Design notes on a nanobody against Mucilaginibacter thioredoxin

Target, thioredoxin from Mucilaginibacter: MIKIIDKTNFRKKVLNGSGLQIARFCAEWSGPCQMMGPIYQEMFDHYSSRASFYKIDVDEAPFLKNQLGVIELPTLFFYKNGKVIEIVTGMTTREFLIEKIEKALNH

Starting nanobody, numbered sequentially along the chain: QVQLQESGGGLVQAGGSLRLSCAASEHTLIIYAMGWFRQAPGKEREFVAAIFWDDGRAYYADSVKGRFTISRDNAKRTQYLQMSSLKPEDTAVYYCAAEYYDPGDPRQKLDLYWGQGTQVTVSS

Structure prediction before any mutation:
Amino acid sequence: MIKIIDKTNFRKKVLNGSGLQIARFCAEWSGPCQMMGPIYQEMFDHYSSRASFYKIDVDEAPFLKNQLGVIELPTLFFYKNGKVIEIVTGMTTREFLIEKIEKALNH
Amino acid sequence: QVQLQESGGGLVQAGGSLRLSCAASEHTLIIYAMGWFRQAPGKEREFVAAIFWDDGRAYYADSVKGRFTISRDNAKRTQYLQMSSLKPEDTAVYYCAAEYYDPGDPRQKLDLYWGQGTQVTVSS
């Protein structure tokens, strides 16, 4: 399942997690987030054995939103070994996300 | 300029049915997905349903699963929302949404466009 992240568990789960950690910032009021949600679920269903997937509600985690400079929704951060290796902003195709995940897995 | 044309809204009694349609007139971009959102007075806009254009795979909000069916006619560039077992809680302005992409854009960014909305009123 896609795990929920806020300021209390971000360091432990995302920064200190082993392997690829993907965190999606979204809000329930965001049309783009709602339209892209099924694609994010599809990526989790396919890649969950090789990467960790998280969701962060910007209305429930305003500190994280501000600290990471999230403006456009959805925004995906790809973390490996505590370091951001890719940021994907806005709505993109399924094929683009697959490309980014595969690249990040081989990083 | 209007690129999405909604129709089919109106007044219906609880338990009744309505069919919404939305035609996409934009031809220079490829439809990636279409969908419906709704907004009741004093509430935020919420997701209702979406359909991916290439394979017809559909997704629904939990509140409408089993009652609403989204479909598309590729040749007419039109999506449909069949609403059944309507409840007063379904009363809202329903907005057509469309995701387009430019196949030449190396970032493969999608753009989301909105219709002007159509009123659905469900009386008890």
């Amino acid at each position: 399942m896609i795990k929920i992240i806020d300021k209390t568990n971000f360091r432990k789960k995302v920064l200190n997690g082993s392997g690829l950690q993907i965190a999606r910032f979204c809000a329930e009021w965001s049309g783009p987030c709602q339209m892209m949600g099924p694609i994010y679920q599809e990526m989790f269903d396919h890649y969950s054995s090789r990467a960790s997937f998280y969701k962060i509600d910007v209305d429930e985690a305003p500190f994280l939103k501000n600290q990471l400079g999230v403006i456009e929704l959805p925004t995906l951060f790809f973390y490996k070994n505590g370091k951001v290796i890719e940021i994907v902003t806005g709505m993109t195709t399924r094929e683009f996300l697959i490309e980014k995940i595969e690249k990040a897995l081989n990083h | 300029q209007v690129q999405l044309q909604e129709s089919g809204g109106g007044l219906v009694q609880a338990g009744g049915s309505l069919r919404l349609s939305c035609a996409a007139s934009e031809h220079t971009l490829i439809i990636y997905a279409m969908g419906w959102f709704r907004q009741a007075p004093g509430k935020e806009r919420e997701f209702v349903a979406a359909i991916f254009w290439d394979d017809g795979r559909a997704y629904y909000a939990d509140s409408v699963k089993g009652r609403f069916t989204i479909s598309r006619d590729n040749a007419k560039r039109t999506q449909y929302l069949q609403m059944s077992s309507l409840k007063p809680e379904d009363t809202a302005v329903y907005y057509c949404a469309a995701e387009y992409y430019d196949p030449g854009d190396p970032r493969q960014k999608l753009d989301l466009y909105w219709g002007q909305g159509t009123q659905v009123t469900v009386s008890s």

Every structure described here, and every gain, loss or tie, is a computed estimate rather than a measurement.

Design 1. R57H, in CDR2, is strongly disfavored by the calculation. In the starting nanobody, R57 forms a salt bridge with target E42, despite lying near the like charge of target R94. With histidine, no reliable complex is predicted. Histidine is shorter and mostly uncharged, so it probably cannot replace that ion pair.

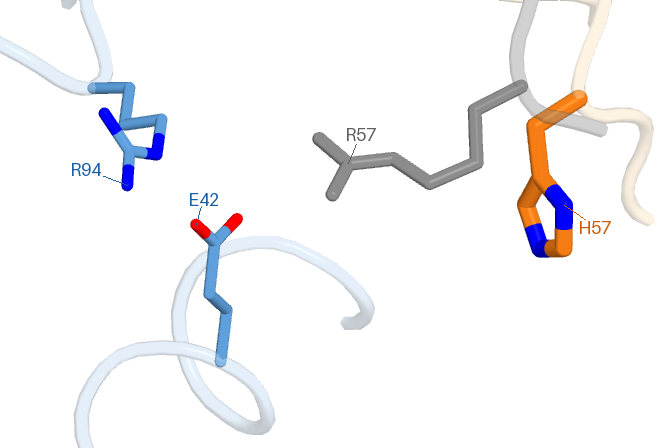
R57H beside target E42 and R94, with the old side chain in gray, the new one in orange and target residues in blue. Throughout, dashed lines are the polar contacts of just the one model drawn; the text goes by what most predictions agree on, which may be fewer bonds.

Design 2. D55Y+R57P, both in CDR2, is expected to hurt badly. Binder D55 has no stable contact to lose, whereas proline at 57 removes the charge that pairs with target E42 and restricts the backbone. The model cannot place this variant with confidence. Losing the arginine is a plausible cause, as in design 1, but the changes are not separated.

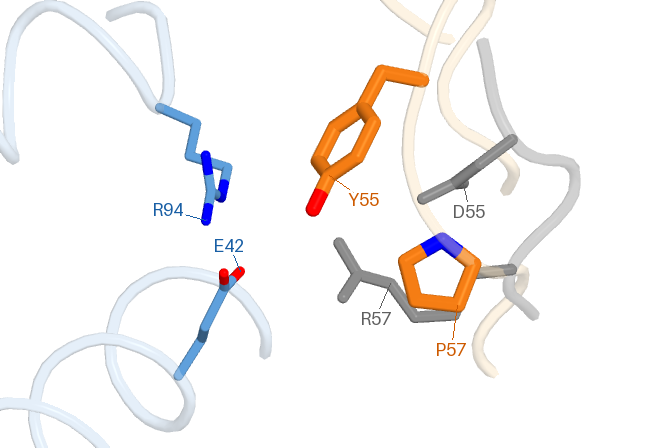
D55Y+R57P, shown with target E42 and R94.

Design 3. The calculation favors Y59W+K109R, which becomes the parent sequence. In CDR2, Y59 rests against target P38, and the larger tryptophan ring also reaches M35 in the same helical stretch. In CDR3, R109 does what the lysine did, pairing with target E72 and hydrogen bonding to T89 and its backbone. Framework W114 loses contact with target G31. The wider nonpolar coverage at 59 is an appealing explanation, though neither change is tested alone.

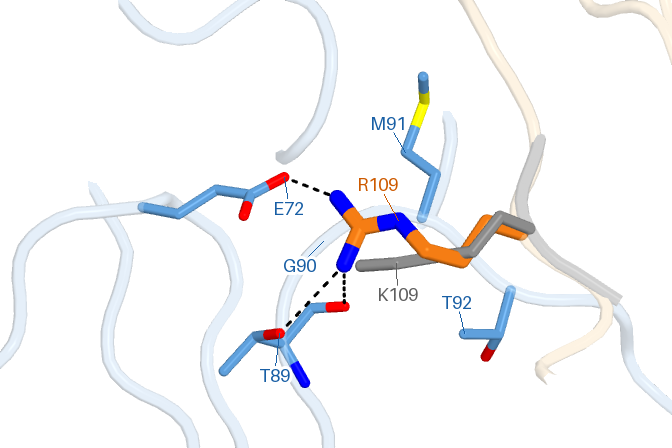
K109R among target E72, T89, G90, M91 and T92.

Design 4. Y32K+A33D+L112E is heavily disfavored. In the parent sequence, Y32 of CDR1 lies against target I39 and T93 and hydrogen bonds to the R94 backbone, while its neighbor A33 grazes target M35. L112 of CDR3 covers target G31, P32, M35 and M91. The variant has no dependable docking position. Each change brings a charge to a largely nonpolar surface, where shedding water is likely costly, so any of them could be responsible.

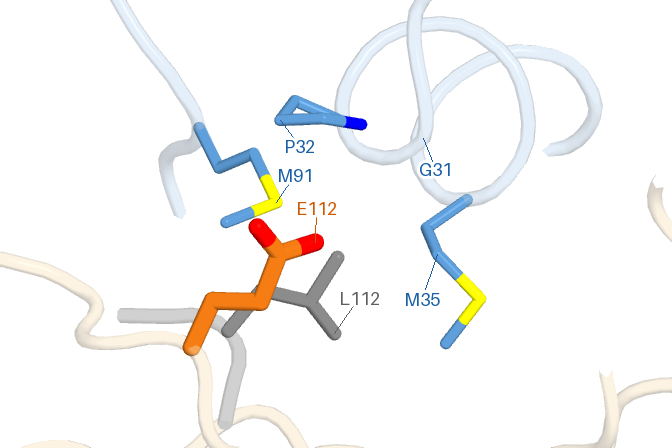
L112E, overlaid on the parent's pose, with target G31, P32, M35 and M91.

Design 5. A50Y, in CDR2, is expected to hurt a great deal. The alanine methyl group sits directly against target M35, and with tyrosine the model finds no convincing complex. There is probably no room for an aromatic ring between the nanobody surface and this methionine.

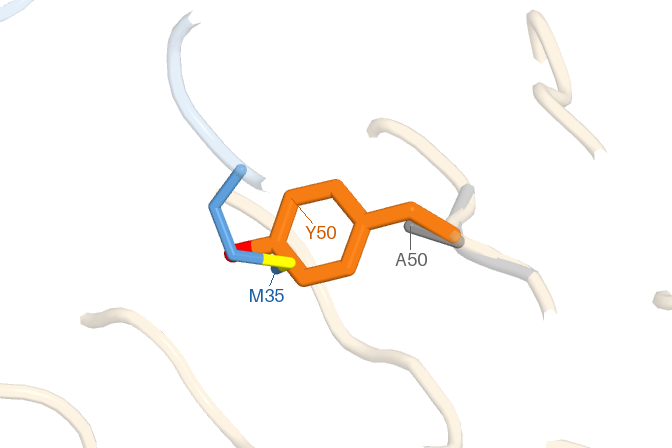
A50Y, overlaid on the parent's pose, next to target M35.

Design 6. D111S, in CDR3, is neutral in the calculation, and the parent sequence stays. Aspartate and serine both only brush target M91, so the negative charge here appears to contribute little to the interface.

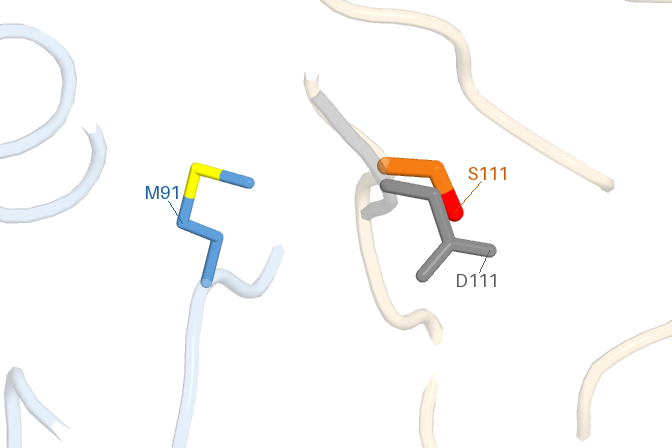
D111S next to target M91.

Design 7. The calculation strongly disfavors Q108R, in CDR3. Q108 makes a backbone-to-backbone hydrogen bond with target T93, also hydrogen bonds to that threonine's side chain, and packs against T93 and F96. Arginine instead bonds to the target T89 backbone, and the nanobody shifts. Binder R109 loses its salt bridge to target E72 and its bond to the T89 backbone, and binder L110 loses its backbone pairing with target M91. The long, charged side chain seems to pull the whole loop out of register.

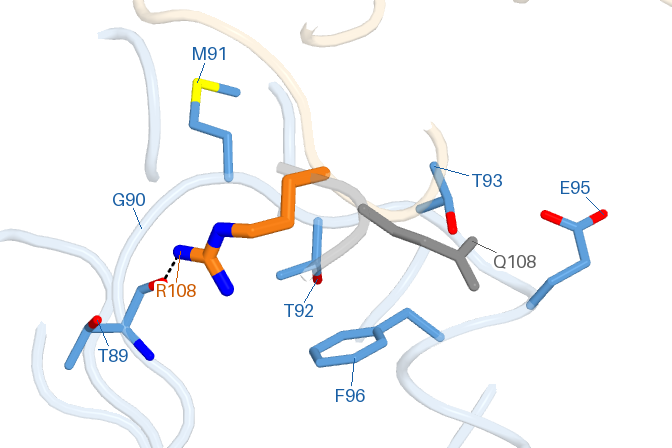
Q108R with target T89 through T93, E95 and F96.

Design 8. Y32N, in CDR1, is expected to hurt severely. No trustworthy complex emerges once the ring that lies on target I39 and T93 and bonds to the R94 backbone is gone. A small polar amide may suit these partly nonpolar surroundings poorly, or it may alter the shape of CDR1.

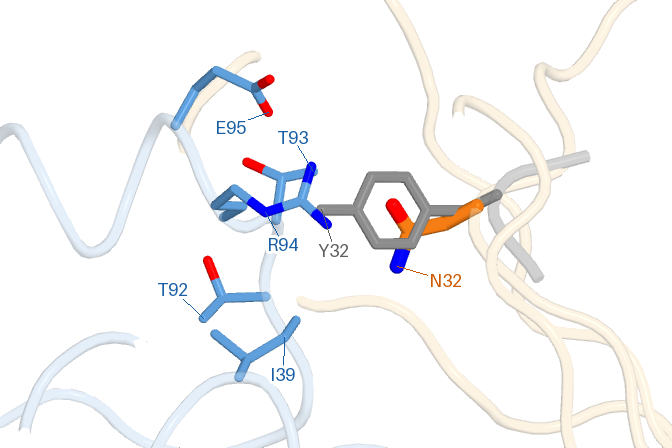
Y32N with target I39, T92, T93, R94 and E95.

Design 9. Q108H, in CDR3, is expected to help and joins the parent sequence. Histidine keeps the glutamine's hydrogen bonds to target T93 and its packing on T93 and F96, while framework F37 loses contact with target Q34. The contacts alone do not explain the gain. A compact, polar ring may fit beside target F96 better than flexible glutamine or the much longer arginine.

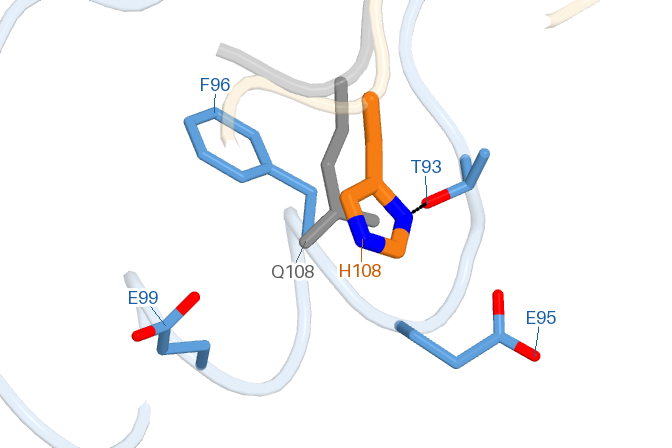
Q108H with target T93, E95, F96 and E99.

Design 10. Y32F+L110G is sharply disfavored by the calculation. Phenylalanine in CDR1 keeps the ring but lacks the hydroxyl available for bonding to the target R94 backbone. In CDR3, L110 pairs its backbone with target M91 and packs on M91, T92 and T93, and glycine removes that side chain and adds flexibility. The variant cannot be docked reliably. A loosened CDR3 is one possible cause, but the effect cannot be assigned to either change.

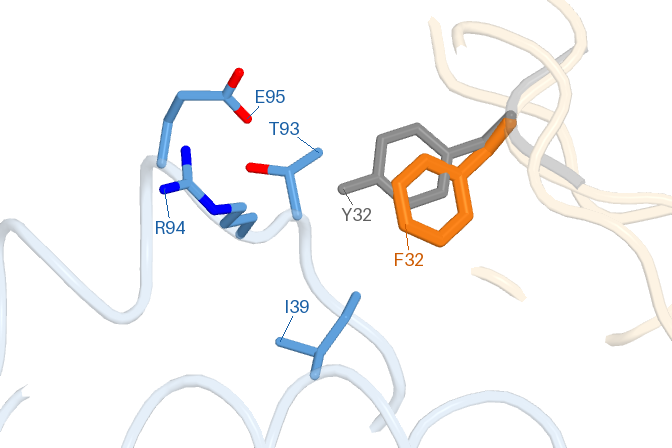
Y32F, overlaid on the parent's pose, with target I39, T93, R94 and E95.

Design 11. E99M, in CDR3 of the binder, is favored and carried forward. The glutamate lies against target M35 and M91 with no charged partner on the target. Methionine touches the same residues, so the benefit probably comes from replacing a partly buried carboxylate with a flexible, nonpolar chain that matches its neighbors.

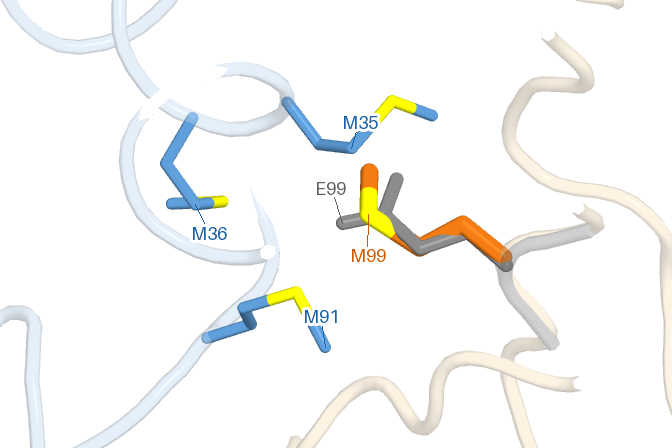
Binder change E99M with target M35, M36 and M91.

Design 12. R109K+D111S, both in CDR3, makes no appreciable difference, and the parent sequence is retained. Lysine keeps the hydrogen bond to the target T89 backbone but loses arginine's salt bridge with E72 and its bond to the T89 side chain. S111, like the aspartate, only skims target M91. These lost polar contacts appear to count for little in this background.

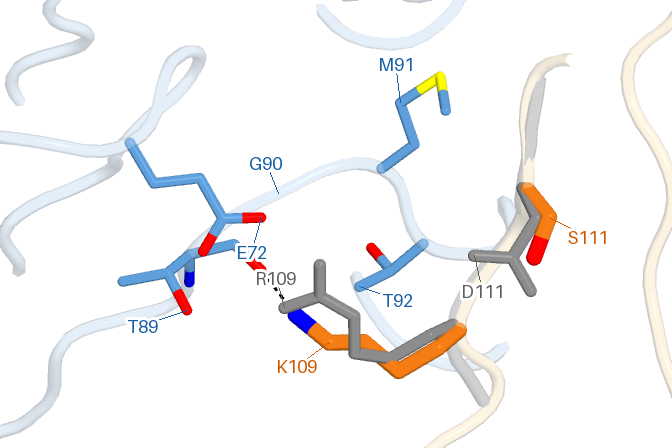
R109K+D111S with target E72 and T89 through T92.

Design 13. H108T+L110E+L112I, all in CDR3, is expected to hurt greatly. T108 gives up histidine's backbone bond to target T93 and its packing on F96, and only grazes M91 and T92. E110 loses leucine's packing and its backbone pairing with target M91, which it now barely reaches. I112 still covers target G31, P32 and M35 and adds M91. Elsewhere, binder A50 and M99 leave target M35, and binder R109 loses its bond to the target T89 backbone. The contacts point toward positions 108 and 110, although no change is isolated.

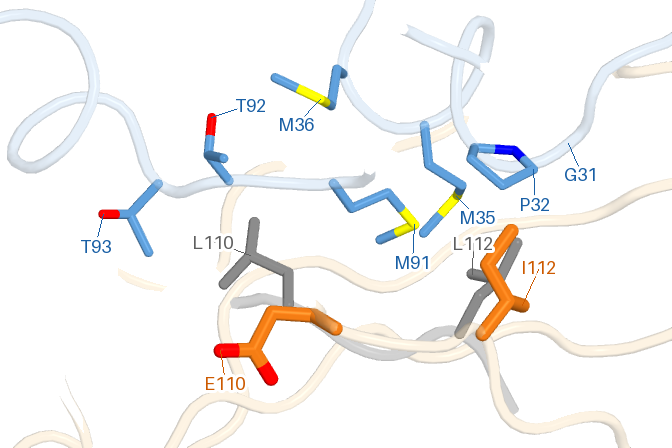
L110E and L112I with target G31, P32, M35, M36, M91, T92 and T93.

Design 14. D111S, now on the parent sequence carrying H108 and M99, is again neither favored nor disfavored, and is not kept. Position 111 remains at the fringe of target M91. Binder R109 loses its hydrogen bond to the target T89 side chain at no evident cost.

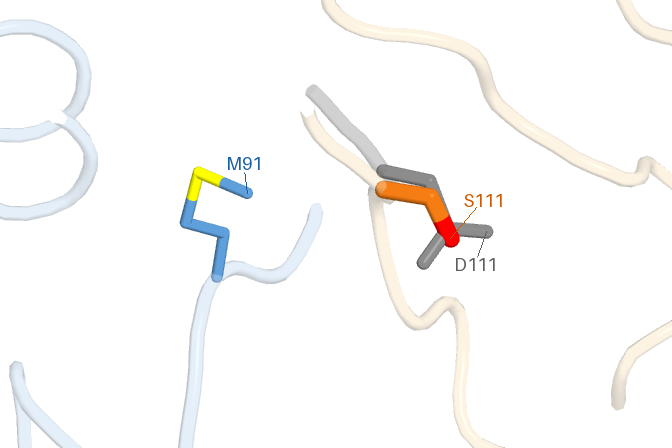
D111S beside target M91.

Design 15. The calculation is indifferent to Y32I+D111S, so the parent sequence stands. I32 in CDR1 holds none of tyrosine's contacts with target I39, T93 and R94, and S111 in CDR3 stays marginal to target M91. Binder H108 loses its backbone pairing with target T93, while binder M99 gains target M36 and framework W114 regains target G31. These gains may offset the losses.

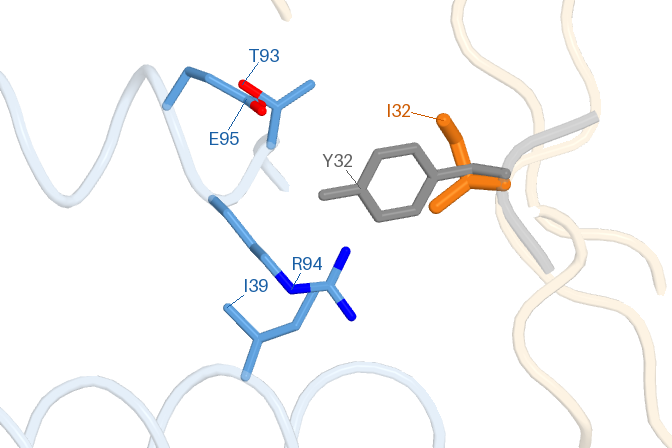
Y32I with target I39, T93, R94 and E95.

Design 16. Y32I alone is also expected to have little effect, and is not adopted. Isoleucine again makes no lasting contact with the target, so the tyrosine's contacts are dispensable here, and their loss cannot by itself explain design 8. A hydrophobic side chain may support CDR1 in a way asparagine does not, although the two are tested on different parent sequences.

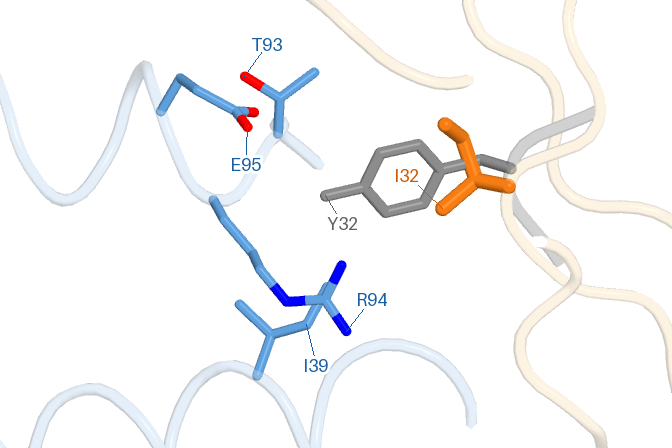
The single change Y32I near target I39, T93, R94 and E95.

Design 17. Y100K+L110A+D111S, all in CDR3, is favored by the calculation and becomes the parent sequence. Neither tyrosine nor lysine at 100 holds a target contact, and S111 still only brushes target M91. A110 keeps the backbone pairing and packing with target M91 but no longer covers T92 and T93. Binder R107 now bonds through its backbone to target T92 and packs on F96, and binder Y32 adds a hydrogen bond to target R94, while binder H108 loses its backbone pairing with target T93. The smaller residue at 110 may let the loop settle differently, but the credit belongs to the combination.

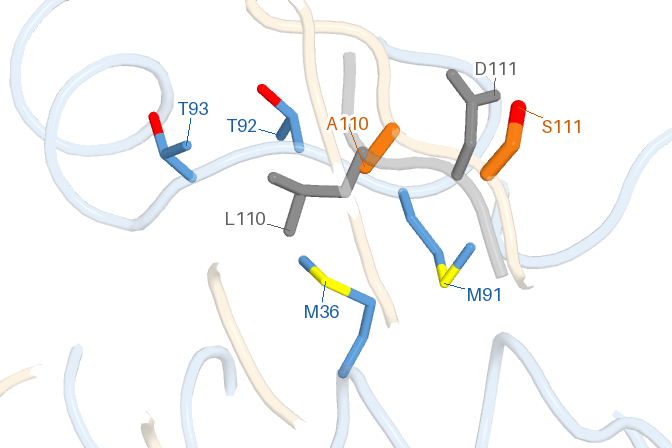
L110A and D111S with target M36, M91, T92 and T93.

Design 18. A50V, in CDR2, is expected to hurt and is dropped. Valine still touches target M35, but binder W59 and M99 both lose that methionine, and W59 also loses a hydrogen bond to the target Q34 backbone. Binder F37 and M99 gain target Q34 and M36, respectively, while binder D54 comes near the like charge of target E95. As with tyrosine, though less severely, extra bulk seems to disturb the packing around target M35.

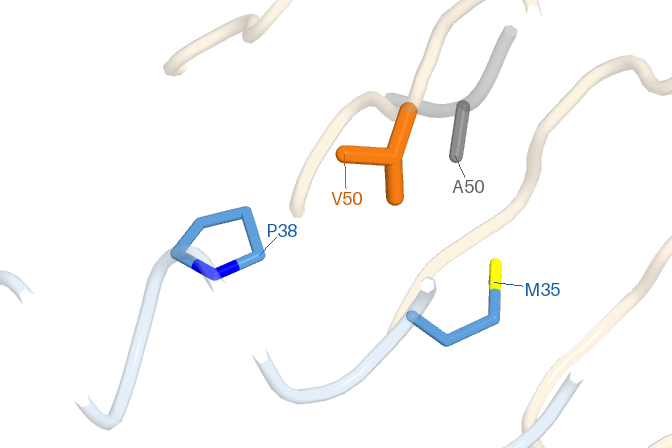
A50V with target M35 and P38.

The best design overall is design 17, which carries Y59W+E99M+Y100K+Q108H+K109R+L110A+D111S. The calculation favors it over the starting nanobody by a wide margin and models its interface with confidence.

Final sequence: QVQLQESGGGLVQAGGSLRLSCAASEHTLIIYAMGWFRQAPGKEREFVAAIFWDDGRAWYADSVKGRFTISRDNAKRTQYLQMSSLKPEDTAVYYCAAMKYDPGDPRHRASLYWGQGTQVTVSS

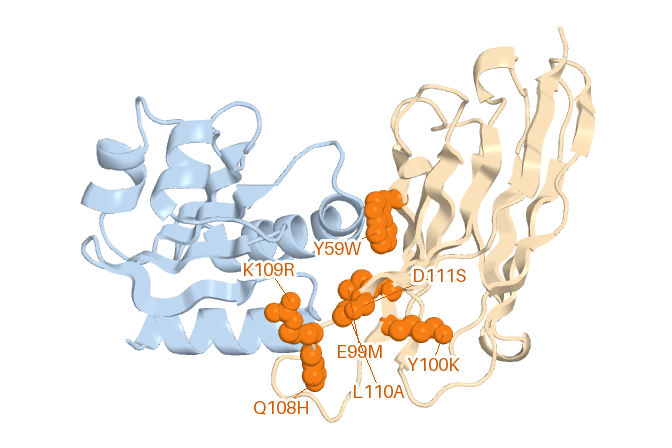
The final complex, with the target in pale blue, the nanobody in pale orange and side chains that differ from the start as orange spheres.

The predictions favor a binder that surrounds target M35, M91 and the nearby helical surface with nonpolar side chains. On the binder, this means a small alanine at 50, methionine rather than glutamate at 99, and a hydrophobic residue such as leucine at 112. Aromatic F37, F47, F52 and W59 complete the cover over target G31, Q34, M35, P38 and I39.

Along target T89 to F96, the predictions favor a CDR3 with histidine at 108 and a backbone at 110 that pairs with target M91, for which alanine suffices in the final combination. At the edges, binder R57 is best kept opposite target E42. There is more freedom at binder 109 (arginine or lysine), 111 (aspartate or serine) and 32 (tyrosine or isoleucine).

The changes predicted to be worth avoiding are added bulk at binder 50, replacement of R57, arginine at 108 and asparagine at 32. Charges on the nonpolar patch and glycine or glutamate at 110 also look unfavorable, although that evidence comes only from combined changes.